Mutating a nanobody against a flavin reductase family protein

The target was a flavin reductase family protein from Aliiroseovarius: MFYEPKNGHGLPHNPFNALIVPRPIAWISTRGSDGSDNLAPYSFFNGAAYEPPQVMFASTSGKGDRKLGKDTLDNINANGVFCIHMVGDTLTDAMNLTSGSYPRDVDEIALADLERVECNTIAAARLPAAPAALECKLTRITRLPGDENLVCFGEVTGIHLHDDCMVDGMFDITLARPLARLGYRDYTVVTDKFTLNRPGE

The binder began as this nanobody: DVQLQASGGGSVQAGGSLRLSCVASQNIVDEYVFGWYRQVPGSQRERVALIYEDLIEYAGSVEGRFTISRDNAKNSIYLQMNNLKPEDSAVYYCRAFRSKKYWGQGTQVTVSS

Predicted structure:
Amino acid sequence: MFYEPKNGHGLPHNPFNALIVPRPIAWISTRGSDGSDNLAPYSFFNGAAYEPPQVMFASTSGKGDRKLGKDTLDNINANGVFCIHMVGDTLTDAMNLTSGSYPRDVDEIALADLERVECNTIAAARLPAAPAALECKLTRITRLPGDENLVCFGEVTGIHLHDDCMVDGMFDITLARPLARLGYRDYTVVTDKFTLNRPGE
Amino acid sequence: DVQLQASGGGSVQAGGSLRLSCVASQNIVDEYVFGWYRQVPGSQRERVALIYEDLIEYAGSVEGRFTISRDNAKNSIYLQMNNLKPEDSAVYYCRAFRSKKYWGQGTQVTVSS
């Protein structure tokens, strides 16, 4: 079938996000000006540049995600930092719990019974249970067309690699077993990989 | 401060059912995140179920067998436990959480083979 988004899809559910898969998940901790911690997951997330290392994630107006994005972005606007965690598969239930809409005074790290430590380069919490973490400083927030579509860019100032995921000096994603978002309500776990060499390499 | 009174524990054979109750001393059932936790001696407490408004979450080990519910008029949270297994034997605690945590006293559940 074919459709133009401006005319609607004519299906029971919007398939758009089902085509942009598998999406990495940024499990983002932030801190308010009052010292309170917040934790929420984002699947509009990717690397943006290599040198210096930079990332981007988006807060969109869909689904009721507006409340989650508002708390995260309010904190980032207040102190200019955030920490991104990789969600290992043993953290599935905790990650899903933090995606709920709670009052702002609910600390999602405590709600999910997660241990926390301080980041090394930024004033934010880090989850030592995560297979990897990226400490980030805000570089830019860009507004996209539509209602409250914001893209947050960050420079990575610190990188945590869990030792249990290291094999021969390489970070082995199959040991980290991260969740990735699929379409609708679906997720997958990265359990396998294979290698391709570019032609002429 | 909020006081939570958990009750309804007991002994049952595998495959049986129990219903736990948690009564709050204040009318906070629709304002706080409520949950049931369980603990086997020598282990950490583990989350069994959480409820907040329409949000309900279960641990994978109990999904399909346990049901959390609330009754705002009675300031109460319930855990209906069906098809109980020996692995479900533990002390069960209710918790109210928002900016502060409040724990109930434990109620023992024992499931025999």

The site ran from Asp93 to Asp113 of the target. Its helices supplied Asp93, Ala94, Asn96, Leu97, Ala110, Leu111 and Ala112, and its loops supplied Gly100, Ser101, Tyr102, Pro103, Asp105, Val106, Asp107 and Asp113.

All structures and changes in binding described here came from computation, not experiment. Each variant was made from the best design so far, called the parent, and compared with it. Residues are numbered sequentially along each chain, without an antibody numbering scheme.

1. L55Q in the binder's CDR2 loop and K101M in its CDR3 loop were made on a starting design that could not be reliably placed on the target. The variant ranked better and became the parent. Gln55 lay against target Gly100 and Ser101 and hydrogen-bonded to the Ser101 backbone, while Met101 made no consistent contact. The amide may have helped anchor CDR2, though neither mutation was tested alone.

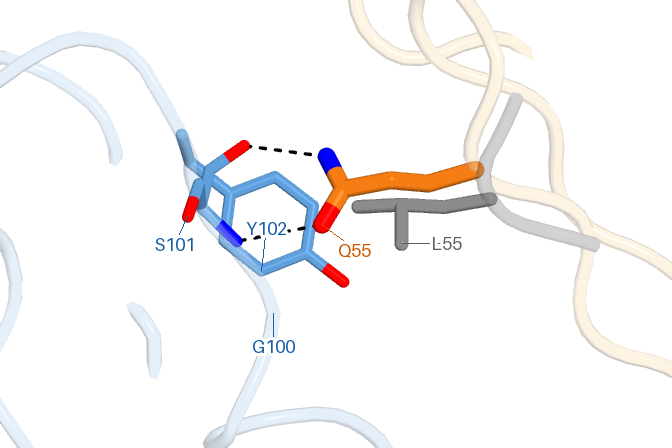
L55Q beside target Gly100, Ser101 and Tyr102, with the old side chain gray, the new one orange and target residues blue. Each close-up shows one of several predicted models, with close polar atoms joined by dashes; the text counts only contacts that most of the models share.

2. Y52E replaced a CDR2 ring that rested on target Tyr102 and Pro103, and R95I replaced a CDR3 arginine salt-bridged to target Asp113. The pair ranked far worse. No reliable pose remained, plausibly because ring packing and a charge pair were removed together.

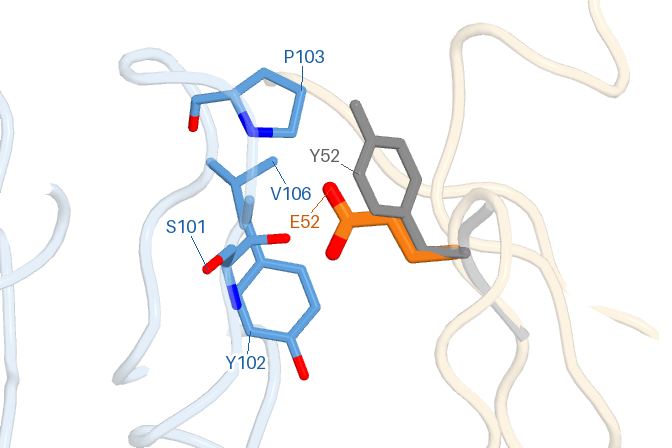
Y52E overlaid on the parent's pose, near target Tyr102 and Pro103.

3. R95L changed only the arginine paired with target Asp113. It was predicted to be deleterious. Leu95 found no lasting partner, framework Tyr37 lost its hold on Asp113, and framework Arg47 lost its hydrogen bond to the target's Ala112 backbone. New contacts elsewhere, with target Ser101 and Ala110, did not compensate, suggesting that Arg95 supported a wider polar network.

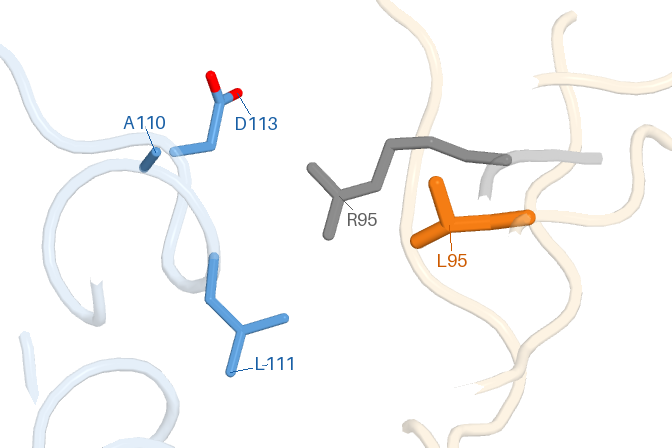
R95L with target Ala110, Leu111 and Asp113.

4. L50F and Y52F put phenylalanine at two CDR2 positions, the first touching target Leu97 and Leu111, the second Tyr102 and Pro103. This variant was inferior by the score, and its placement became uncertain. Crowding at position 50 or the missing hydroxyl at 52 could have been responsible.

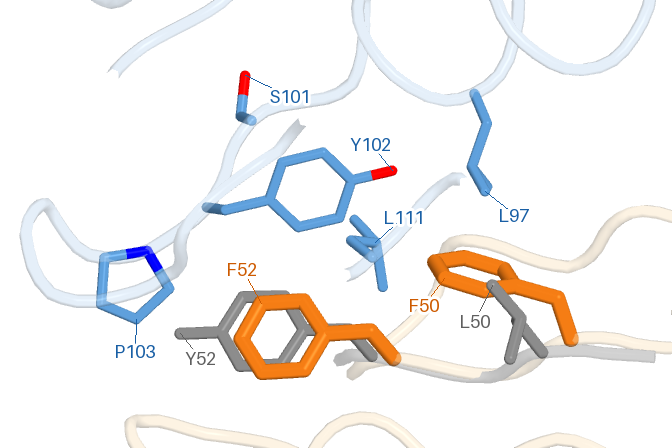
L50F and Y52F among target Leu97, Tyr102, Pro103 and Leu111.

5. Y52V exchanged the ring against target Tyr102 and Pro103 for a small, branched side chain. Binding was predicted to be far weaker, with no dependable pose. Aromatic rings stack well on proline, and valine probably lacked the reach and flat face to do the same.

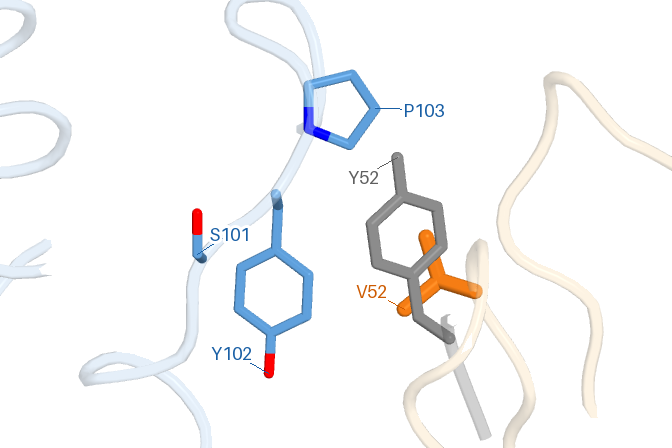
Y52V next to target Ser101, Tyr102 and Pro103.

6. R95E reversed the charge facing target Asp113, while S99L altered a CDR3 serine that grazed target Asp105. The variant ranked far worse and had no well-defined position. Repulsion between Glu95 and Asp113 was a likely cause, although the leucine may have contributed.

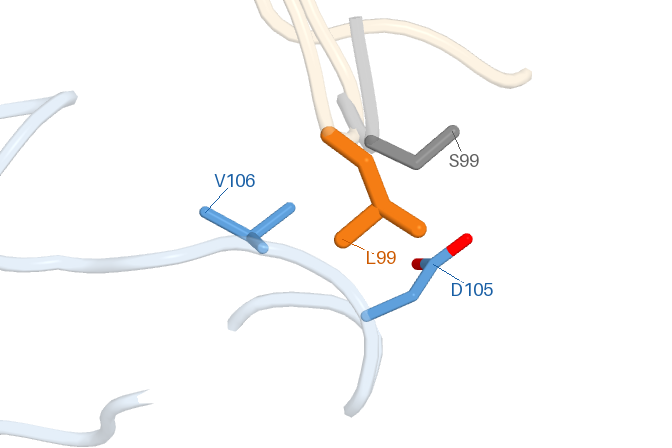
S99L superimposed on the parent's pose, beside target Asp105 and Val106.

7. E57H replaced a CDR2 glutamate that hydrogen-bonded to target Asn96 and touched Leu97. The mutation was predicted to be beneficial and was kept. His57 settled against target Asp93 and Leu97. Removing a negative charge near Asp93 probably helped, and the ring offered a surface for the leucine.

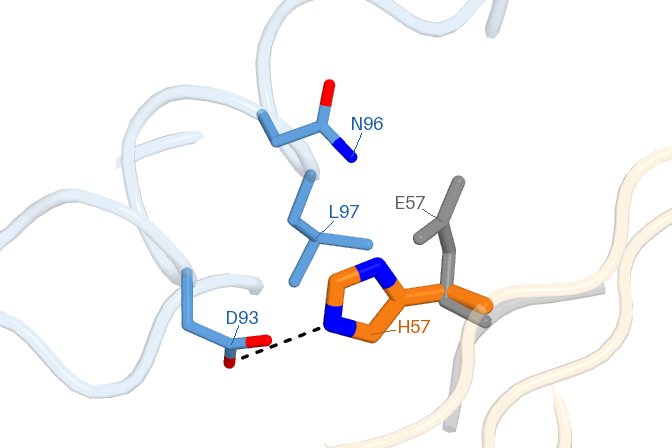
E57H with target Asp93, Asn96 and Leu97.

8. Y52V, at the contact with target Tyr102 and Pro103, was combined with R98L in CDR3, where arginine lay along target Pro103 and formed a salt bridge with Asp105. The result was far inferior by the score. No convincing pose emerged, as with Y52V alone, so little could be inferred about position 98.

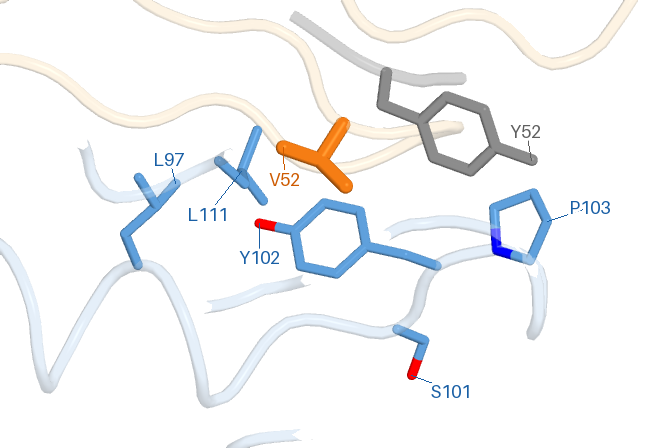
Y52V laid onto the parent's pose, with target Leu97, Tyr102, Pro103 and Leu111.

9. Y52D put a short acid in place of the ring on target Tyr102 and Pro103. It ranked far worse, and the nanobody could not be placed with confidence. Aspartate presumably gave up the packing while bringing negative charge to an already acidic site.

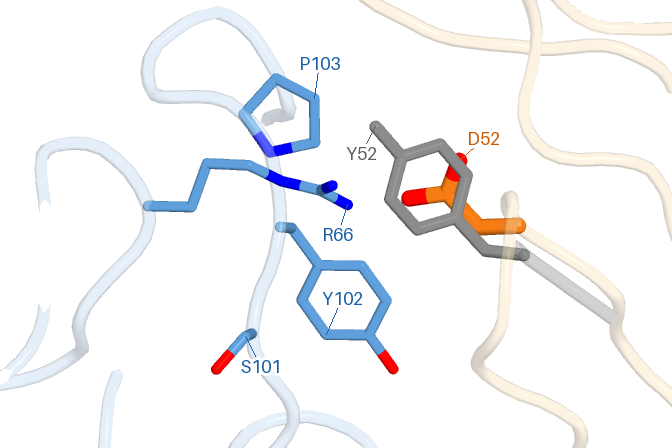
Y52D near target Arg66, Ser101, Tyr102 and Pro103.

10. R98L and S99R shifted an arginine one step along CDR3, from its contact with target Pro103 and Asp105 to a position that only brushed Asp105. The variant was predicted to bind more weakly. Leu98 still touched both residues and Arg99 formed a salt bridge with Asp105, but binder Arg95 lost its hydrogen bond to the target's Leu111 backbone. The relocated charge apparently could not stand in for Arg98.

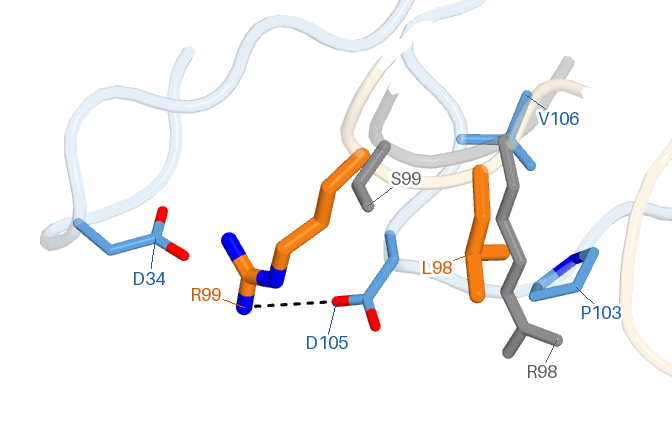
R98L and S99R around target Pro103, Asp105 and Val106.

11. R98L alone removed the arginine that met target Pro103 and Asp105. It ranked worse. Leucine preserved the packing but not the salt bridge, and the bond from binder Arg95 to target Leu111 again disappeared. Position 98 seemed to need charge as well as bulk.

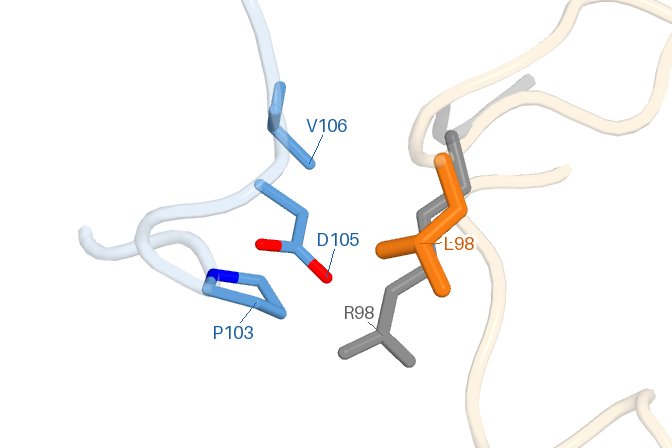
R98L beside target Pro103, Asp105 and Val106.

12. V33T added a hydroxyl in CDR1 where valine touched target Tyr102 and Leu111, and H57R lengthened the residue against target Asp93 and Leu97. Together they were predicted to be strongly deleterious, leaving the pose unresolved. Either a polar group in a greasy contact or an ill-fitting arginine could explain it.

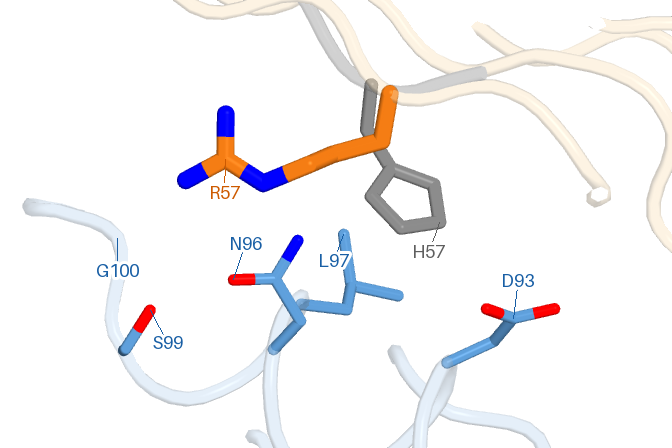
H57R with target Asp93, Asn96 and Leu97.

13. L50M changed the leucine touching target Leu97 and Leu111, and I56L changed a CDR2 residue with no regular target contact. The variant was superior by the score and became the parent. Met50 met the same two leucines, and Leu56 still had no steady partner. Flexible methionine may have fitted more comfortably, but the contacts did not explain the gain.

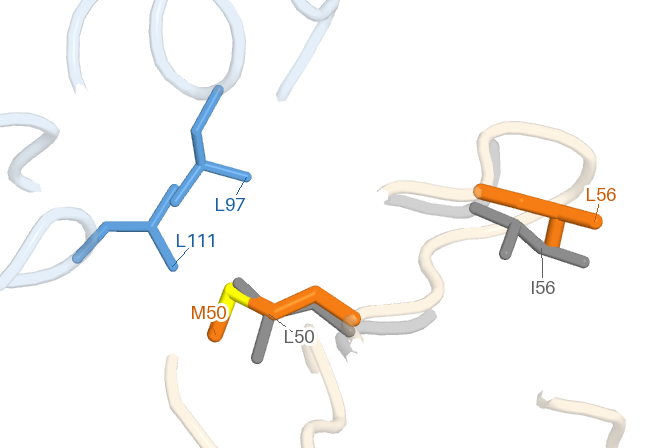
L50M and I56L with target Leu97 and Leu111.

14. V33Y introduced a large ring where valine sat against target Tyr102 and Leu111. Predicted binding was far weaker, and no trustworthy pose was found. The space that held valine was probably too tight for tyrosine.

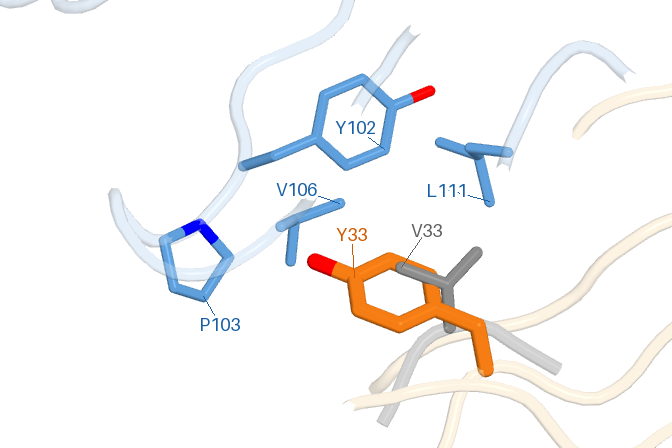
V33Y among target Tyr102, Pro103, Val106 and Leu111.

15. Y52M replaced the ring on target Tyr102 and Pro103, while Q55Y replaced the glutamine that touched target Gly100 and bonded to the Ser101 backbone. This combination ranked far worse. Its placement was uncertain, perhaps because two holds on the same target loop were disturbed at once.

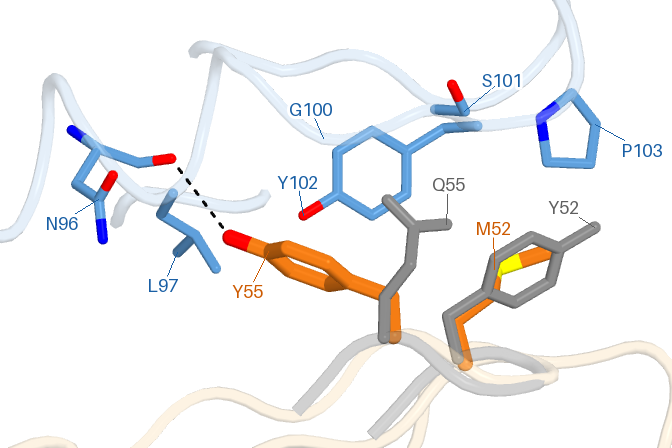
Q55Y and Y52M along target Gly100, Ser101, Tyr102 and Pro103.

16. F97H altered a CDR3 ring nestled among target Val106, Asp107, Ala110 and Leu111, and R98N shortened the residue on Pro103 and Asp105. By the score, the variant was far inferior. His97 kept its neighbors except Asp107, while Asn98 merely skimmed Asp105, Val106 and Asp107. The lost salt bridge and a smaller, more polar ring likely outweighed new packing by binder Val33, Tyr52 and Met101.

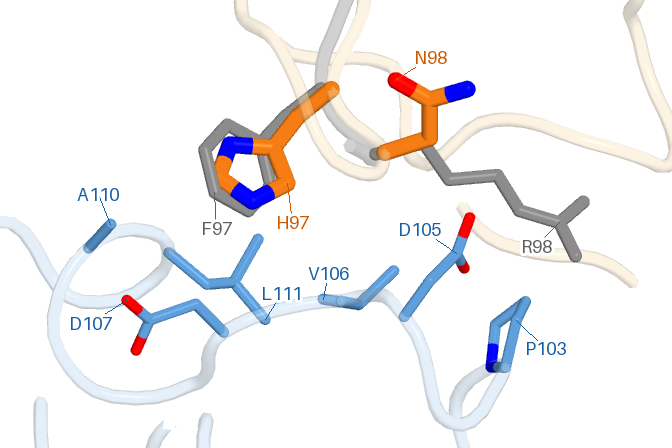
F97H and R98N with target Pro103, Asp105, Val106, Asp107, Ala110 and Leu111.

17. A59N in CDR2 and S99R in CDR3 changed residues in glancing contact with target Asp93 and Asp105, respectively. The variant was predicted to bind more tightly, and both mutations were carried forward. Asn59 remained peripheral, whereas Arg99 lay against Asp105 and formed a salt bridge. With Arg98 retained, the added charge plausibly helped, though a contribution from A59N could not be excluded.

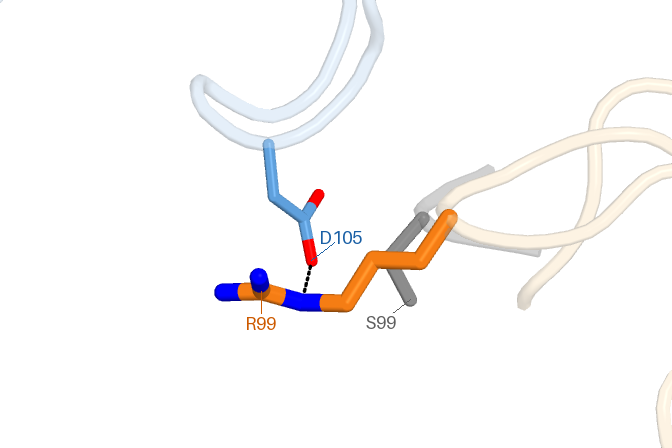
S99R beside target Asp105.

18. F97Y added a hydroxyl to the ring among target Val106, Asp107, Ala110 and Leu111. It ranked better and was kept. Tyr97 preserved all that packing and gained a hydrogen bond to the Asp107 backbone, the likely source of the improvement.

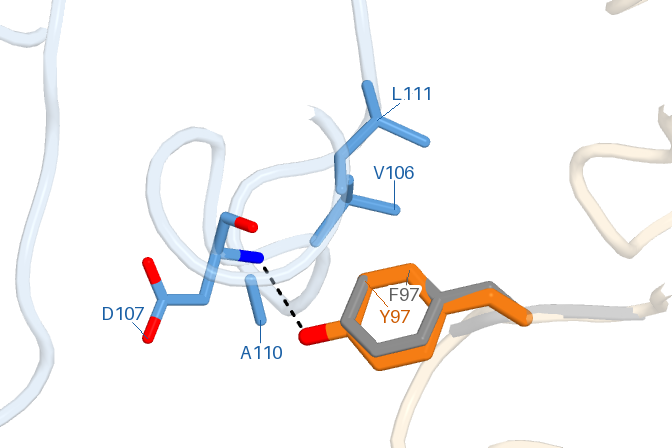
F97Y with target Val106, Asp107, Ala110 and Leu111.

That variant was the best overall, carrying L50M, L55Q, I56L, E57H, A59N, F97Y, S99R and K101M. It ranked far better than the start and had a confidently predicted interface.

Its sequence was: DVQLQASGGGSVQAGGSLRLSCVASQNIVDEYVFGWYRQVPGSQRERVAMIYEDQLHYNGSVEGRFTISRDNAKNSIYLQMNNLKPEDSAVYYCRAYRRKMYWGQGTQVTVSS

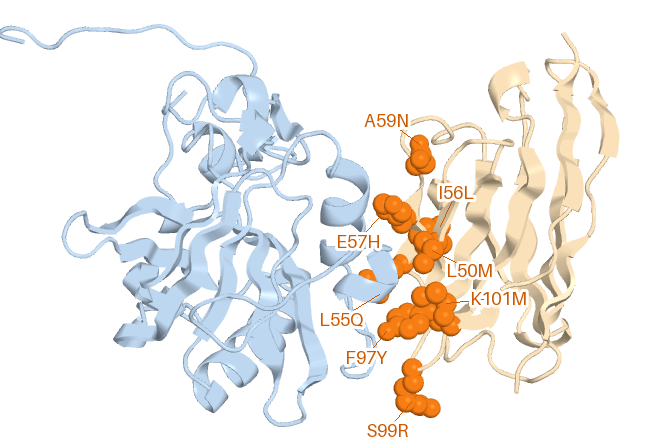
The final complex, with the target pale blue, the binder pale orange and side chains that differ from the start as orange spheres.

Against this target, the predictions favored positive charge facing the aspartates. Binder Arg95 paired with target Asp113, Arg98 and Arg99 with Asp105, and framework Arg47 with Asp93 and Asp113. In the final model, binder Tyr37 and His57 added hydrogen bonds to Asp113 and Asp93, respectively. Arg47 and Tyr37 were never mutated, so their importance was inferred from contacts alone.

The nonpolar surface favored closely fitted side chains: tyrosine at binder position 52 against target Tyr102 and Pro103, a small hydrophobic residue at 33 against Tyr102 and Leu111, and methionine or leucine at 50 against Leu97 and Leu111. Binder Tyr97 and Gln55 each combined packing with a hydrogen bond to the target's backbone.

The predictions argued against replacing Tyr52, removing the charge at 95 or 98, placing a large ring at 33, or presenting an acid at 52 or 57. They favored keeping the existing packing and salt bridges, then adding polar contacts around them.